# Side-chain substitutions in a minibinder for an NAD(P)-dependent oxidoreductase

The target is an NAD(P)-dependent oxidoreductase from *Acetilactobacillus jinshanensis*.

Target sequence: MVTNVLILDQHSAVADLVAQKLKKIPNIKVTRLTGIDFKRAKSYVPVLRHQNIIASFLGPMDVDLDFEALFDAVSLVVPPIHQFLMMSHAGIDDEVTGPAIFPDVKNVPEYLNEQRYAVKVVDESEIPYTILRPVTITKQPAITEPRIIEEGQSVNNGTVSYQNVAQIAVDVIVGRRYLNQSVAIIDQK

Starting binder: NRAQREALQAIHSIYRDEILDAPPAERPAIAERYVPELRRRAREIGADDEFTNNLVRFLRVLGE

All structures and binding outcomes here are computed predictions, not laboratory measurements.

## Helix 1 and its partners in the binder

The first mutant carries R16K in binder helix 1. The starting sequence, our initial working design, has no reliable placement on the target, so R16 has no assignable contacts. The prediction marks R16K as probably a worse binder, and it is set aside. The mutant is also unplaced, leaving no structural explanation.

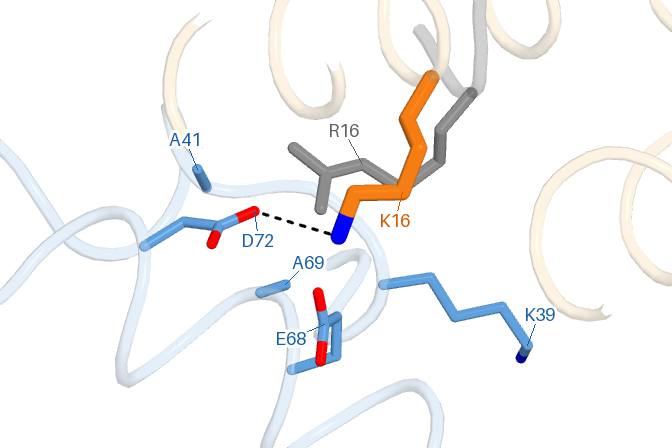
R16K with target K39, E68 and D72; the old side chain is gray, the new one orange and target residues blue. Throughout, dashed lines are the polar contacts of just the one model drawn; some don't hold up in repeat predictions, and the text doesn't count them.

Next, Q9R and D21S replace two helix 1 residues, likewise without known partners. The pair makes predicted binding weaker and is dropped. Both shift the binder's charge in the positive direction, but no dependable complex emerges to interpret.

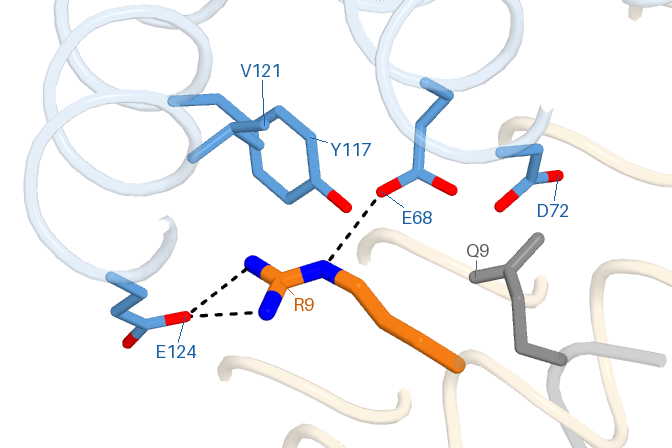
Q9R with target E68, D72 and Y117.

D21R is then combined with V61A in helix 3, again at positions with no established contacts. Carrying both, the binder is expected to attach less firmly. Its placement remains uncertain, and the working design stands.

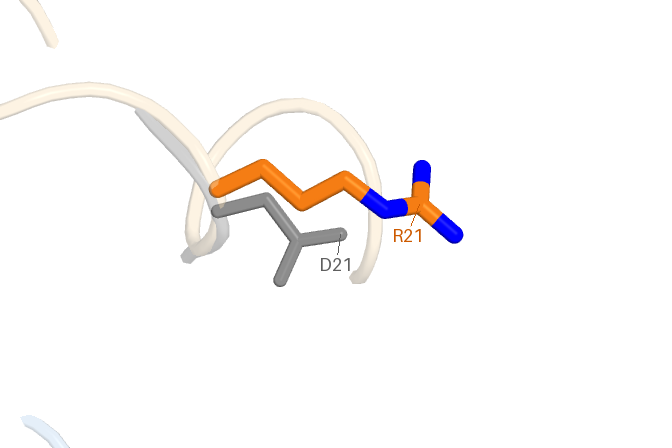
D21R, with no target residue close enough to draw.

## The middle of helix 3

R57Y exchanges a flexible cation, with no assignable partner, for an aromatic ring. In its presence, predicted binding appears greatly enhanced, and this mutant becomes the working design. The binder now adopts a defined position, with Y57 hydrogen-bonding to target D64 and lying against target D64 and Y117. Tyrosine probably suits this site because it offers both a broad packing surface and a hydroxyl for the carboxylate.

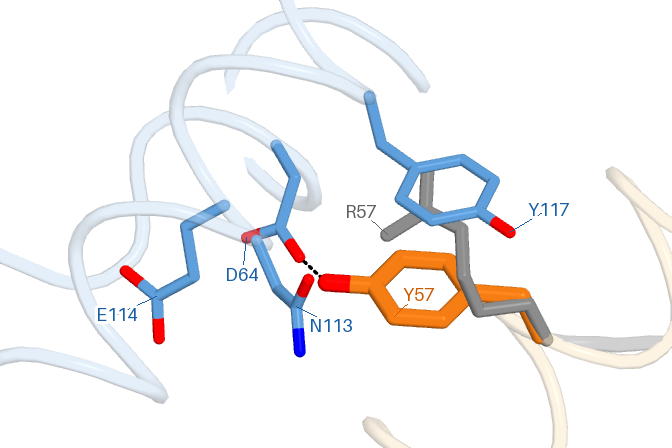
R57Y with target D64, N113, E114 and Y117.

Y57H shrinks that ring, while R5K changes a helix 1 residue that only grazes target E124. In this binder, the pair sharply reduces predicted binding and is rejected. The model can no longer place the binder reliably. Histidine may be too short to reach target D64 as tyrosine does, although R5K could contribute.

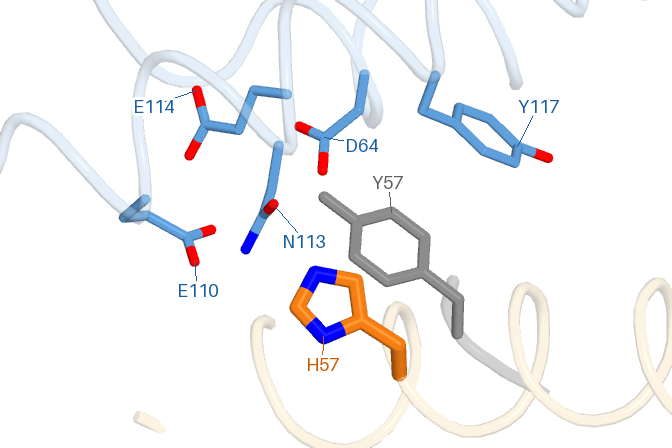
Y57H with target D64, E114 and Y117.

N54Q lengthens a side chain that hydrogen-bonds to target E124, and F58S removes a ring resting on target D64, E68, Y117 and V121. When both are introduced, the modelled complex is much weaker, so neither is kept. No clear binding position survives. Serine cannot fill the space of phenylalanine, a plausible cause, but the two effects are not separated.

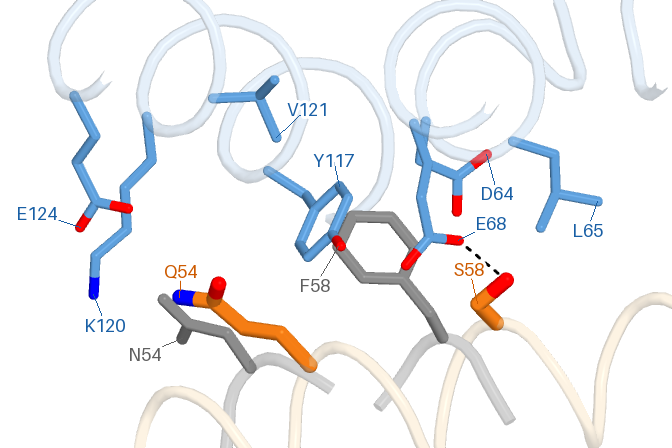
F58S and N54Q with target E68, Y117, V121 and E124.

## Helix 1 and the end of helix 3

S13A removes a helix 1 hydroxyl that hydrogen-bonds to target D72. The prediction points to a much worse binder, so serine stays. The complex loses its defined arrangement. Alanine is ordinarily favorable in a helix, which suggests that the cost comes from the missing hydrogen bond.

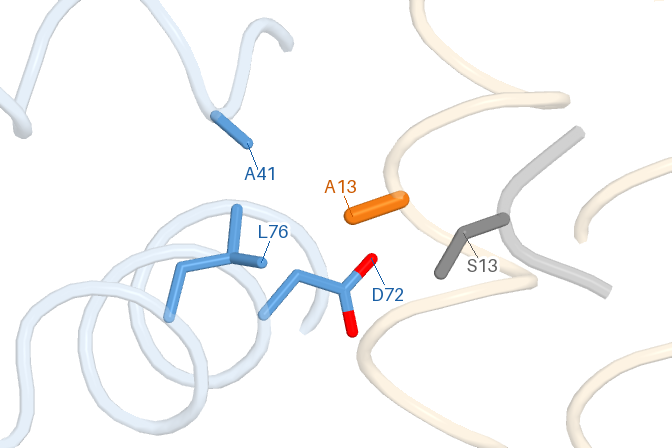
S13A with target A41, D72 and L76.

L62V shortens a helix 3 side chain that nestles against target L65. It makes computed binding far weaker and is discarded. The binder has no settled position. Valine may fail to reach target L65, and its branching near the backbone is less suited to a helix.

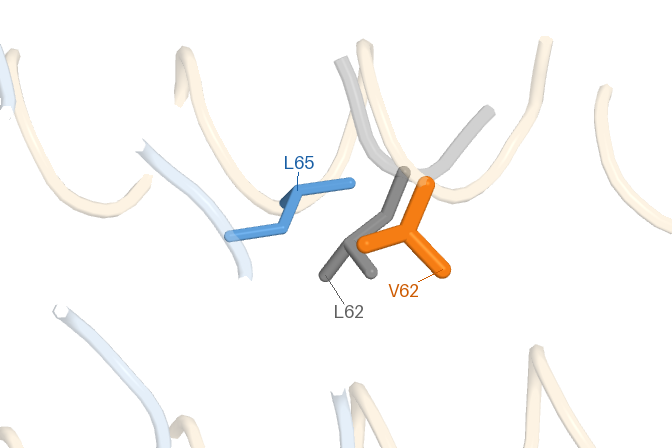
L62V with target L65.

R16E reverses the charge of a residue that forms salt bridges with target E68 and D72. It comes with E64R, at a binder loop position with no persistent target contact. Carrying these, the binder should attach much less firmly according to the model, and both are abandoned. Its placement becomes unreliable. A glutamate facing two carboxylates would be repelled, making R16E the likelier cause, though it is not tested alone.

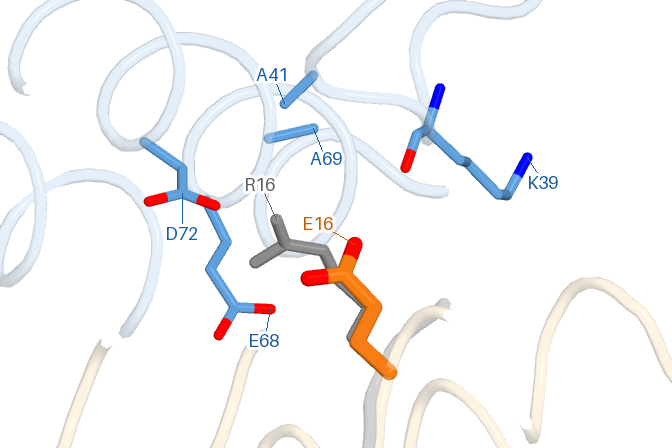
R16E with target K39, E68 and D72.

D17A removes a carboxylate that brushes target R40, while L62Y replaces the leucine beside target L65. In their presence, predicted binding appears greatly diminished, and the working design is unchanged. No trustworthy complex is obtained. The rigid ring may fit poorly, but D17A cannot be excluded as a cause.

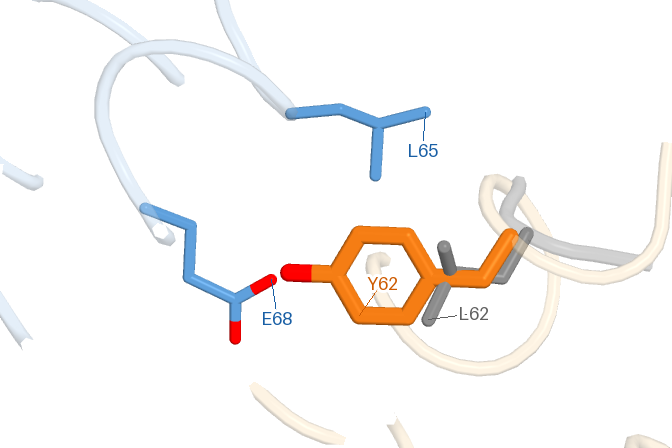
L62Y with target L65 and E68.

L62E puts an acid in place of the same leucine contact. In this binder, it greatly reduces modelled binding and is not retained. The mutant cannot be placed with confidence. Glutamate probably gives up nonpolar contact with target L65 while bringing negative charge near target E68.

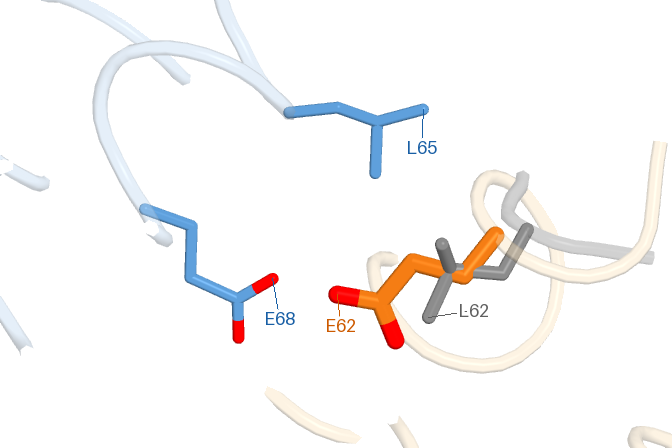
L62E with target L65 and E68.

L62W offers target L65 an indole ring instead of leucine. When it is introduced, the predicted complex is much weaker, so leucine remains. Again the binding position is undefined. Added nonpolar surface does not seem sufficient here, perhaps because a broad, rigid ring is hard to accommodate.

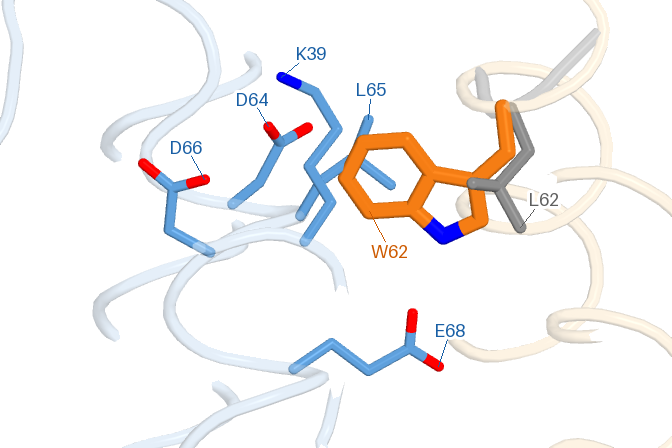
L62W with target K39, L65 and E68.

## The face of helix 3 and its neighbors

N54D makes the hydrogen-bond partner of target E124 acidic, and F58L replaces the ring spanning target D64, E68, Y117 and V121. This mutant is predicted to be a far worse binder and is set aside.

Binder D54 now lies against target Y117 and forms a salt bridge with target K120, but the bond to E124 is gone. L58 keeps the other contacts of phenylalanine while losing target V121. Elsewhere, binder R2 loses its salt bridge to target E126, and binder R16 and F51 no longer pack against target D72 and E124, respectively. The new ion pair apparently cannot offset these losses, which cannot be assigned to either substitution alone.

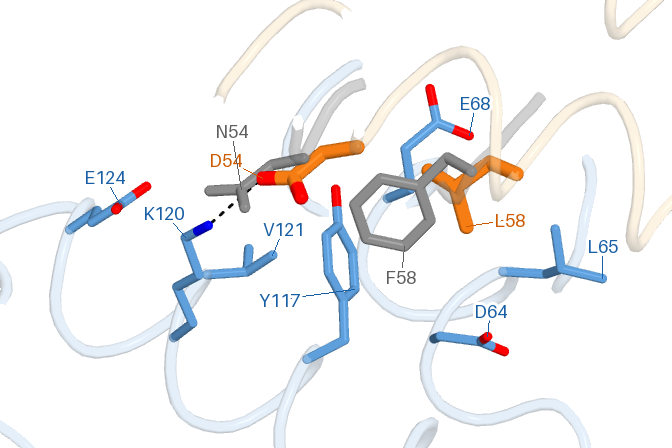
F58L and N54D with target Y117, K120, V121 and E124.

L62R places a long, basic side chain where leucine touches target L65. It makes predicted binding far stronger and is carried into the working design.

R62 preserves the contact with target L65, forms a salt bridge with target E68, and hydrogen-bonds to the target backbone at K39 and L65. Binder Q9 also gains a hydrogen bond to target E68 and contact with D72. Against this, binder R16 packs less against target D72, and binder R27 approaches the like-charged target R40. Arginine probably succeeds because its flexible stem packs as leucine did while its tip reaches polar partners. Valine, glutamate and the aromatic residues lack this combination.

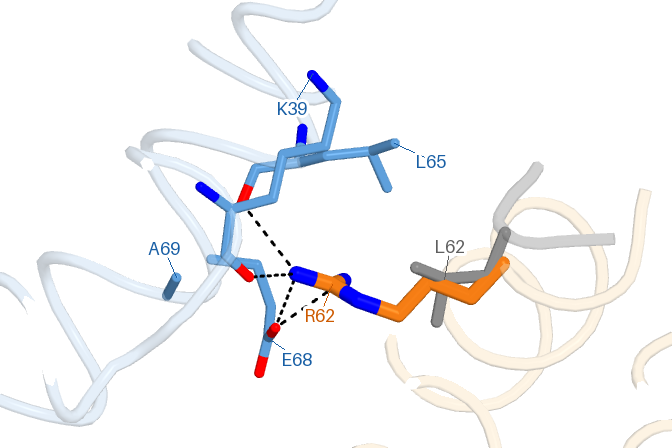
L62R with target K39, L65, E68 and A69.

Q9S shortens the glutamine now engaging target E68 and D72, and F51R replaces a helix 3 ring that leans on target E124. Carrying both, the binder is expected to attach far less firmly, and neither is adopted.

S9 makes no lasting target contact, whereas R51 forms a salt bridge with target E124. Binder N54 gains a hydrogen bond to target K120, and binder F58 gains contact with target Y117. These gains may be outweighed by the lost reach at position 9, the lost ring at position 51, or both.

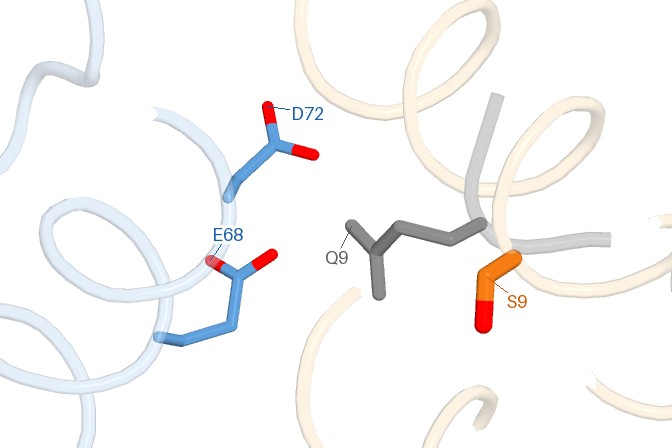
Q9S with target E68 and D72.

F51Y adds only a hydroxyl to the ring beside target E124. In its presence, computed binding appears greatly diminished, so phenylalanine stays.

Y51 has no stable target contact. Binder N54 and Y57 lose their hydrogen bonds to target E124 and D64, and binder Q9 loses contact with target D72. Binder R5 and D21 form new salt bridges with target E124 and K42, respectively, although R5 also nears the positive target K120. Such scattered changes suggest that the whole binder shifts; the contacts do not reveal why one hydroxyl would cause this.

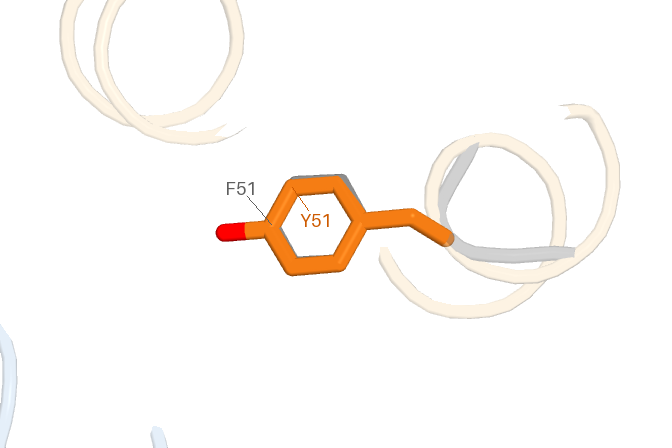
F51Y, with no target residue close enough to draw.

Y34R changes a helix 2 residue with no regular target contact, and V61K replaces a valine touching target L65. In this binder, the pair boosts predicted binding and joins the working design.

R34 remains without a steady partner. K61 lies along target D64, L65 and E114 and forms salt bridges with D64, E110 and E114, while binder F58 gains contact with target Y117. Lysine reaching this acidic cluster is the likely source of the gain, though an indirect effect of Y34R remains possible.

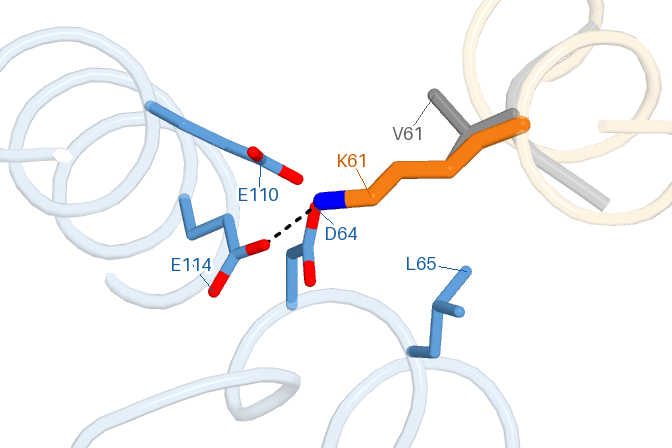
V61K with target D64, L65, E110 and E114.

## The interface as a whole

The best design combines Y34R, R57Y, V61K and L62R. Its modelled interface is well defined, and it is predicted to bind far better than the starting sequence.

Final binder: NRAQREALQAIHSIYRDEILDAPPAERPAIAERRVPELRRRAREIGADDEFTNNLVYFLRKRGE

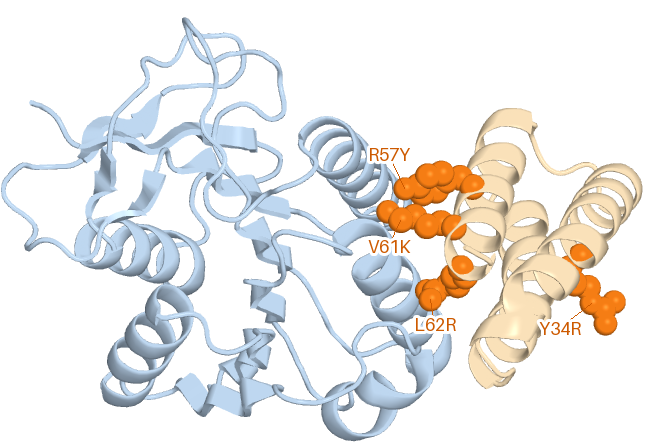
The final complex, with the target pale blue, the binder pale orange and side chains that differ from the start as orange spheres.

The predictions favor a binder that combines packing with polar contacts across a largely acidic surface. On helix 3, they favor tyrosine at 57 for target D64 and Y117, and phenylalanine at 58 for the patch around target Y117 and V121. Positions 61 and 62 suit long, basic side chains that lie against target L65 and reach nearby carboxylates. Binder F51 and N54 are best retained beside target E124.

On helix 1, the favored arrangement has Q9, H12, S13 and R16 engaging target E68 and D72. At the margins, binder R2 pairs with target E126 and binder D21 with target R40.

The predictions argue against removing the hydroxyl at binder position 13, adding one at 51, or placing valine, glutamate or tryptophan at 62. Less certainly, because they come from paired substitutions, they also disfavor acids at 16 and 54 and smaller side chains at 9, 57 and 58. A new salt bridge appears most useful when the surrounding packing and hydrogen bonds are preserved.